Interviewer: What is the target?

Designer: FabZ from Chloroflexus aggregans, a 3-hydroxyacyl-[acyl-carrier-protein] dehydratase of fatty acid synthesis.

Interviewer: Here is the target sequence: MLSIQEIMALIPHRYPFLLVDRIVELEPGVRAVGEKLVSANEPYFQGHFPGNPIMPGVLILEALAQTGAVAALSLPEHAGKLVLFAGIDGARFKRVVRPGDTLRLEVQLERMRRGIGKGQARATVADQLACEAELLFAVTDPTK

And the starting design, an 86-residue minibinder: SPSKFDIAKSFAEKIGEKYGLSNEKWLFVFLVLYHEYRARGKINEKRVKKYIEEYFKRKGLSEKEQKEYYKIFELFKKNGLLELLN

Predicted structure:
Amino acid sequence: MLSIQEIMALIPHRYPFLLVDRIVELEPGVRAVGEKLVSANEPYFQGHFPGNPIMPGVLILEALAQTGAVAALSLPEHAGKLVLFAGIDGARFKRVVRPGDTLRLEVQLERMRRGIGKGQARATVADQLACEAELLFAVTDPTK
Amino acid sequence: SPSKFDIAKSFAEKIGEKYGLSNEKWLFVFLVLYHEYRARGKINEKRVKKYIEEYFKRKGLSEKEQKEYYKIFELFKKNGLLELLN
């Protein structure tokens, strides 16, 4: 398990755009399972939607991407690099996510080729599928 | 029941606390050791040094800071982390 401090040691994301609270399972370069406690205090609920707080689907995808980045950047050869989106395929949103929900964020990485990789991503709330997608990403040097 | 990763990571964390090591530094050295264990079943000190060097090139850090990571590796070795992994 990784704490939030350990997540921050591996990925550059910070408040208000750090969307993973802890890692509960990690196989470096292969798989990560993260958790996010969805709170009423999160700033995007002010606008999404007034009187009806719903976590935006694109932010569920971002949380999945950050979980995948922990899996990728926990490999020594990738430490200190950036993980950038290159594509999203087959995204499905199966249930609404609200304040009080705990998201389980599972990302399984496929083998990378030339710094390009794929991740199979699933987000669940109480074992019910909320979001699934295939994430395409690049691992690159921050200074070019 | 905890995985080998979780057992070894918890052990490394306790050593990090004992010697007042920063999370970034001891976690990186731990991940190098775990990677070597997973890939080869034993720890190769030359490869540990290689990963530390490559990381420093990416981060642009001084030789003094690089030596600090080597010290962390020696502390992990002295305190039995390599025995736990092997």
């Amino acid at each position: 398990m990784l704490s939030i401090q350990e997540i921050m040691a591996l990925i550059p994301h910070r408040y208000p755009f750090l969307l993973v609270d802890r890692i509960v399972e990690l196989e470096p370069g292969v798989r990560a399972v993260g958790e996010k406690l969805v709170s009423a205090n999160e700033p995007y609920f002010q606008g999404h939607f007034p009187g009806n707080p719903i976590m935006p689907g694109v932010l569920i995808l971002e949380a999945l991407a950050q979980t995948g980045a922990v899996a990728a950047l926990s490999l020594p050869e990738h430490a200190g690099k950036l993980v950038l989106f290159a594509g999203i395929d087959g995204a499905r949103f199966k249930r609404v996510v609200r304040p009080g929900d705990t998201l389980r964020l599972e990302v399984q990485l496929e083998r990378m080729r030339r710094g390009i990789g794929k991740g199979q991503a699933r987000a669940t709330v109480a074992d019910q599928l909320a979001c699934e997608a295939e994430l395409l990403f690049a691992v690159t040097d921050p200074t070019k | 029941s905890p995985s080998k990763f979780d057992i070894a990571k918890s052990f490394a964390e306790k050593i990090g606390e004992k010697y007042g090591l920063s999370n970034e530094k001891w976690l990186f050295v731990f991940l190098v050791l775990y990677h070597e264990y997973r890939a080869r079943g034993k720890i190769n000190e030359k490869r540990v040094k290689k990963y530390i060097e490559e990381y420093f090139k990416r981060k642009g850090l001084s030789e003094k800071e690089q030596k600090e990571y080597y010290k962390i590796f020696e502390l992990f070795k002295k305190n039995g982390l390599l025995e736990l992994l092997n």

Where is the site?

Designer: It spans the target's N-terminal region from M1 to L10, a strand and loop around L26 and P28, and the stretch from S74 to K81. Binding has not been measured; every structure and outcome here is a computed prediction.

Interviewer: In the first trial, how is binding affected by R38L/Y55H?

Designer: Very negatively, in the prediction. At the start, R38 on binder helix 2 forms a salt bridge with target E27, and Y55 on helix 3 rests against target A79. The variant has no reliable placement, and I can't separate the mutations' effects. The starting design remains the running best.

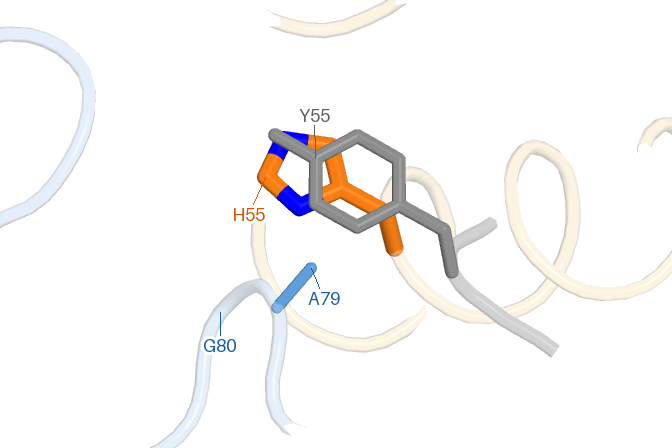
Y55H near target A79 and G80, with the old side chain gray, the new one orange and target residues blue. Only one of the repeated predictions is pictured each time, with dashes for its possible hydrogen bonds; the text counts only contacts that most of the models share.

Interviewer: Identify the impact of R58M on binding strength.

Designer: Predicted strength falls sharply. On binder helix 3, R58 hydrogen-bonds to the backbone of target P76, E77 and A79, despite lying against the similarly charged K81. Methionine's side chain cannot donate those bonds, which may be why the pose becomes uncertain.

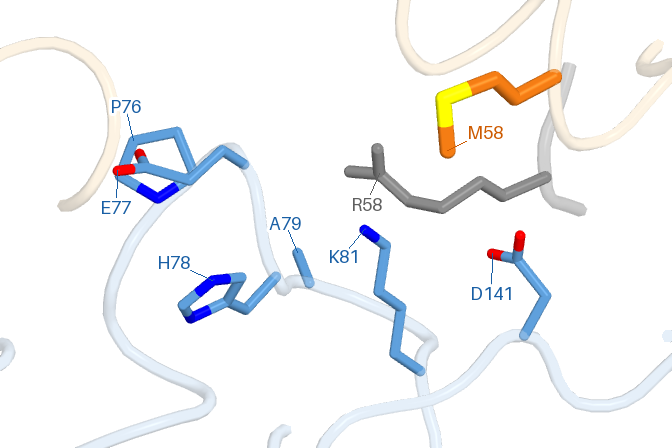
R58M laid onto the earlier pose, near target P76, E77, A79 and K81.

Interviewer: Does L27Y make the association less stable?

Designer: Yes, much less in the model. L27 on binder helix 2 nestles against target E6 and L10. Tyrosine yields no dependable pose, perhaps because its ring is too bulky there.

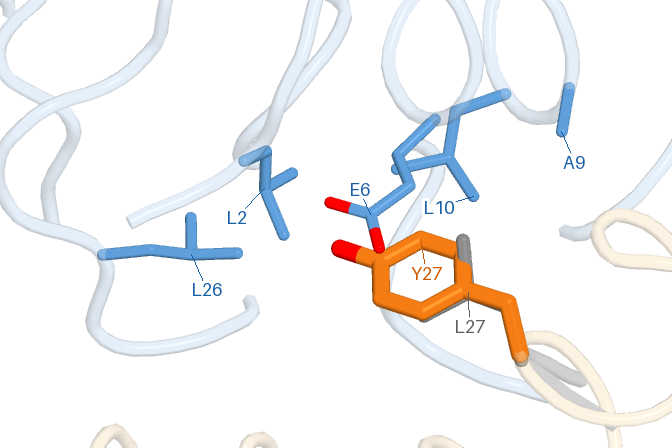
L27Y laid onto the earlier pose, near target E6, A9 and L10.

Interviewer: What does F5L do to binding?

Designer: It is predicted to hurt badly. F5 on binder helix 1 lies against target L26 and P28. Leucine is also hydrophobic but lacks the broad, flat ring, a plausible reason the binder finds no settled position.

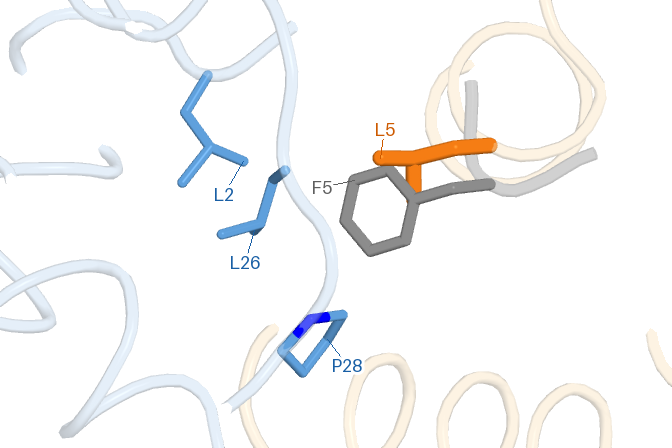
F5L beside target L2, L26 and P28.

Interviewer: What is the impact of R58K?

Designer: Expected binding strength decreases, though less than with methionine, and the pose is again uncertain. Lysine keeps the charge, but its single amino group probably cannot span the target's backbone carbonyls as arginine's guanidinium does.

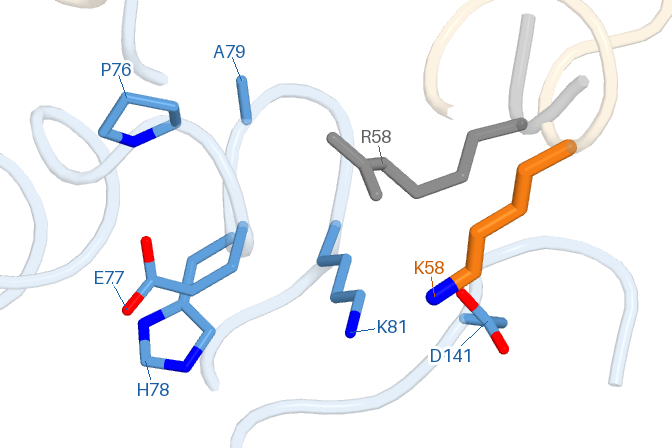
R58K laid onto the earlier pose, near target P76, E77, A79 and K81.

Interviewer: Does H35T destabilize the complex?

Designer: No, the predicted association becomes more stable. On binder helix 2, threonine touches target P76 just as histidine does. Elsewhere, binder F28 now reaches P76, and binder R38 gains a hydrogen bond to the backbone of target P28. The smaller residue may let the helix settle closer. H35T joins the running best.

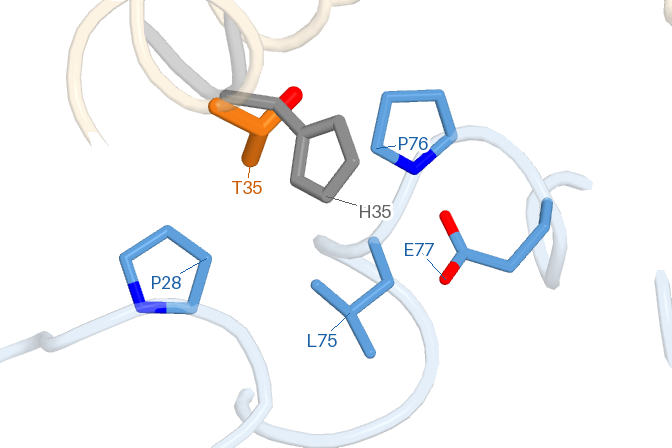
H35T beside target P28, L75 and P76.

Interviewer: How does F5Y/L27F affect binding?

Designer: Very negatively, by the prediction. In the running best, binder F5 contacts target L2, L26 and P28, while binder L27 meets E6 and L10. The pair leaves no trustworthy pose. An added hydroxyl or a bulkier ring could disturb these fits, but neither is isolated.

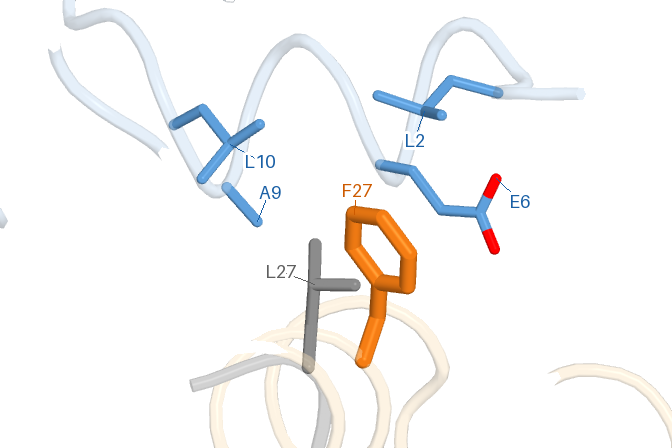
L27F beside target L2, E6, A9 and L10.

Interviewer: Identify the effect of F5N.

Designer: Modelled binding strength drops steeply, with no clear placement. A small, polar asparagine seems a poor cover for the hydrophobic patch of target L2, L26 and P28.

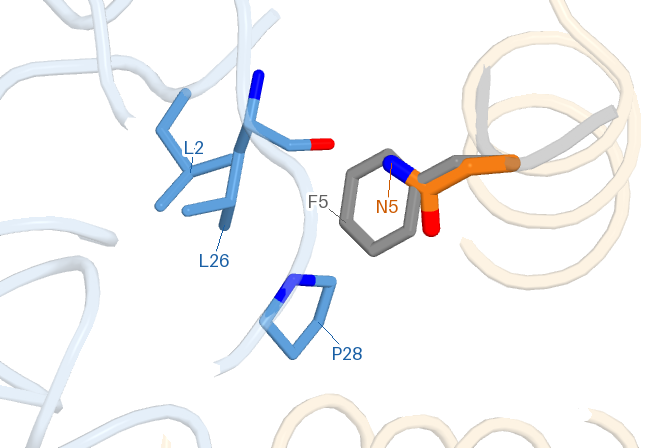
F5N laid onto the earlier pose, near target L2, L26 and P28.

Interviewer: Is the association less stable with R58V?

Designer: Yes, far less in the prediction. Binder R58 at this stage bonds to the backbone of target P76 and A79. Valine has neither the reach nor the donor groups, which probably explains the unresolved pose.

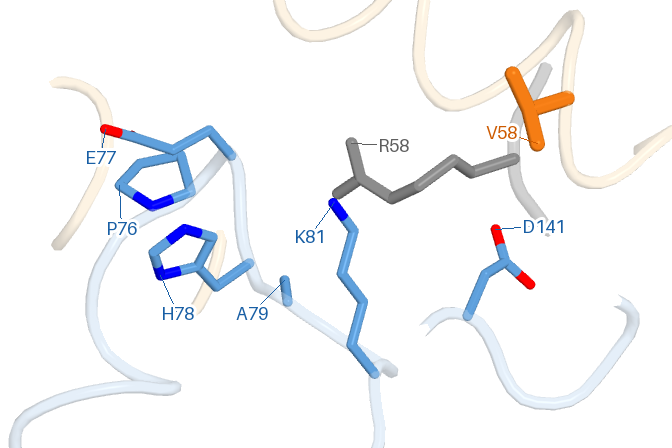
R58V laid onto the earlier pose, near target P76, A79 and K81.

Interviewer: How is binding affected by K9R?

Designer: Negatively, in the model. K9 on binder helix 1 hydrogen-bonds to the backbone of target M1 and forms a salt bridge with E6. Arginine keeps both and also touches target L2, so the contacts don't explain the decline.

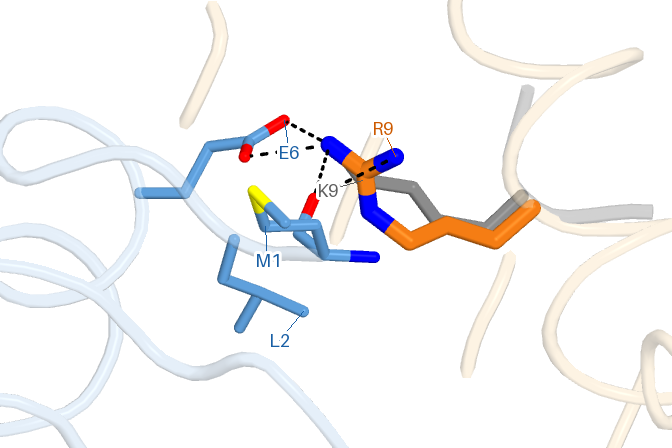
K9R beside target M1, L2 and E6.

Interviewer: What impact does D6W have?

Designer: Predicted strength decreases greatly. D6 on binder helix 1 only grazes target M1 in the running best. With tryptophan the placement is unreliable, possibly because the large, rigid rings are hard to accommodate.

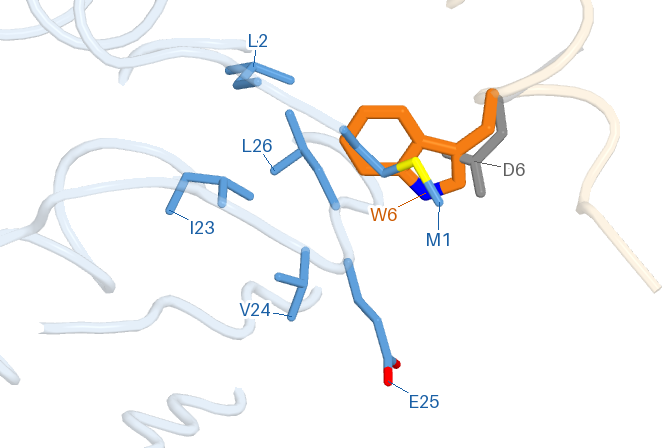
D6W laid onto the earlier pose, near target M1, V24, E25 and L26.

Interviewer: Does L31V make the complex less stable?

Designer: Yes, it is expected to be much less stable. L31 on binder helix 2 sits against target S74. Valine is shorter and less favorable in helices, and either could account for the loss of a defined pose.

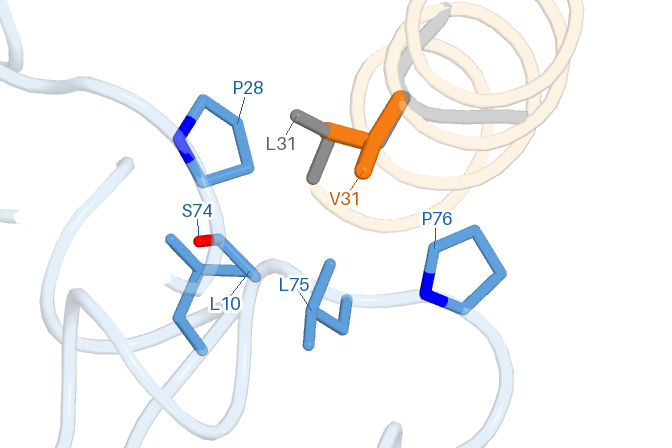
L31V laid onto the earlier pose, near target L10, S74 and P76.

Interviewer: How does binding respond to F5I/T35K?

Designer: Very poorly, as computed, with no convincing pose. The binder loses its ring against target L2, L26 and P28, and gains a long, charged side chain where threonine meets target P76. Either could be responsible.

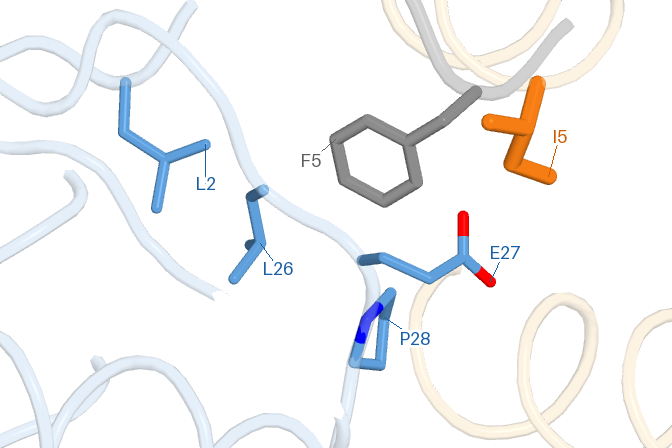
F5I laid onto the earlier pose, near target L2, L26 and P28.

Interviewer: Identify the impact of T35Y.

Designer: Predicted strength falls a long way, and the binder cannot be placed with confidence. Since threonine outperforms both histidine and tyrosine, I infer that there is little room for a ring beside target P76.

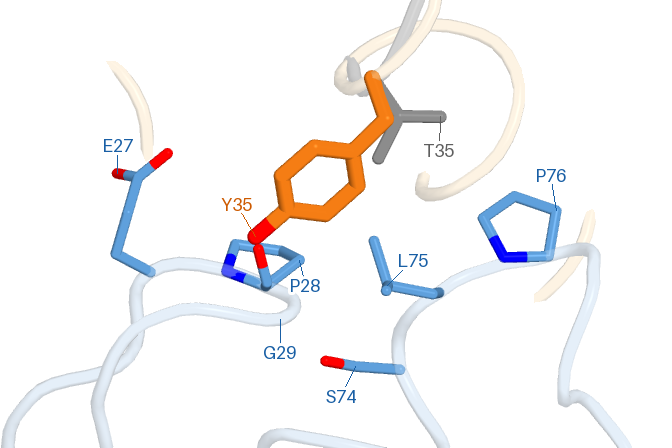
T35Y laid onto the earlier pose, near target P28, S74 and P76.

Interviewer: Does D6Y weaken the association?

Designer: Yes, in the model. Where aspartate just brushes target M1, tyrosine lies against M1 and E25 and hydrogen-bonds to the backbone of V24, E25 and L26. These additions don't explain the result, but they show that more contacts need not mean a better design.

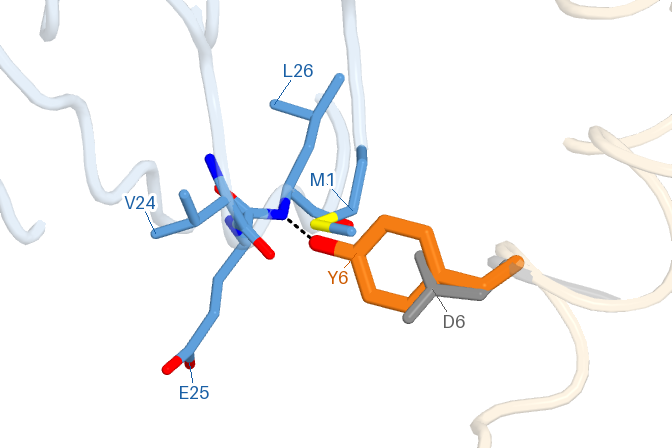
D6Y beside target M1, V24, E25 and L26.

Interviewer: How is binding affected by N23I?

Designer: Positively, according to the prediction. N23 on binder helix 2 only skims target Q5 and A9, whereas isoleucine rests against Q5 and E6. It probably covers the nonpolar stems of those polar side chains. The running best now carries H35T/N23I.

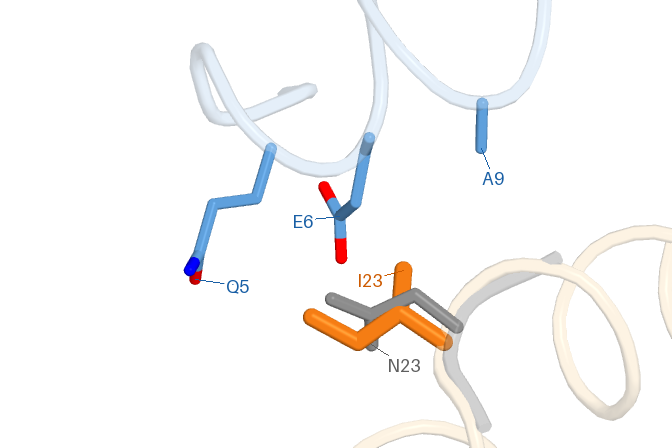
N23I beside target Q5, E6 and A9.

Interviewer: What is the impact of R38L alone?

Designer: Expected binding strength decreases. Binder R38 lies along target E27, pairs with its charge and hydrogen-bonds to the backbone of P28. Leucine makes no lasting contact, and binder Y34 also loses its hydrogen bond to E27. Arginine seems to hold this polar cluster together.

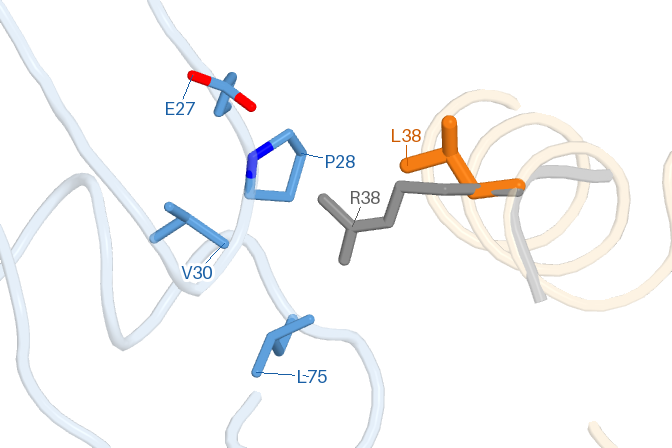
R38L near target E27, P28, V30 and L75.

Interviewer: Does D6R/Y51R make the association less stable?

Designer: No, it is predicted to become more stable. Binder D6, by now hydrogen-bonded to the backbone of target M1, gives way to an arginine that lies against M1 and bonds to the backbone of V24. On binder helix 3, Y51 hardly meets target P76 and E77, while R51 forms a salt bridge with E77. Binder F5 loses touch with target L2, and binder R58 comes near K81's positive charge again. Both mutations are kept, though neither can be credited alone.

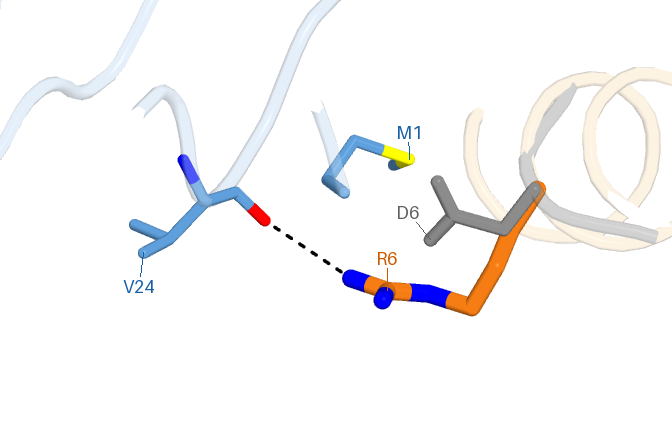
D6R beside target M1 and V24.

Interviewer: Which design is best overall?

Designer: The one carrying D6R/N23I/H35T/Y51R. Its predicted binding is far better than the starting design's, and its modelled interface is confident.

Its sequence is: SPSKFRIAKSFAEKIGEKYGLSIEKWLFVFLVLYTEYRARGKINEKRVKKRIEEYFKRKGLSEKEQKEYYKIFELFKKNGLLELLN

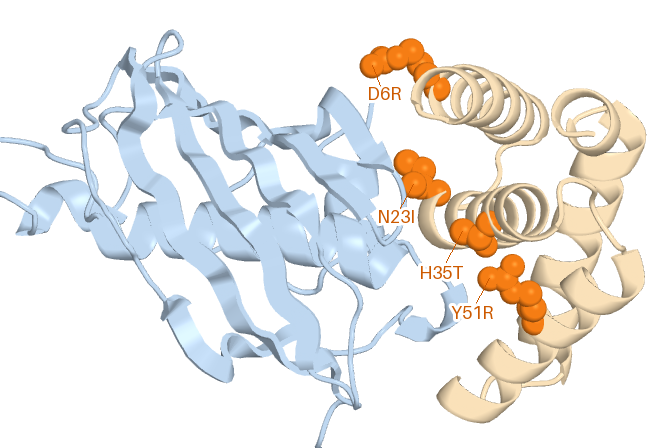
The final complex, with the target pale blue, the binder pale orange and side chains that differ from the start as orange spheres.

Interviewer: What does this target want from a binder?

Designer: The predictions favor a closely fitted hydrophobic center: the binder's F5 ring over target L26 and P28, L27 against E6 and L10, and L31 against S74. They also favor isoleucine at binder position 23, beside target Q5 and E6, and a small residue like threonine at 35, beside P76.

Around that, they favor binder R58 for the target backbone at P76 and A79, R38 for E27, and K9 for M1 and E6. Arginines at binder positions 6 and 51, reaching target V24 and E77, are supported only as a pair.

They argue against aromatic rings at binder positions 6, 27 and 35, smaller side chains at 5 and 31, and leucine at 38. Even exchanging lysine and arginine at 9 or 58 weakens predicted binding, so charge alone seems not to be enough.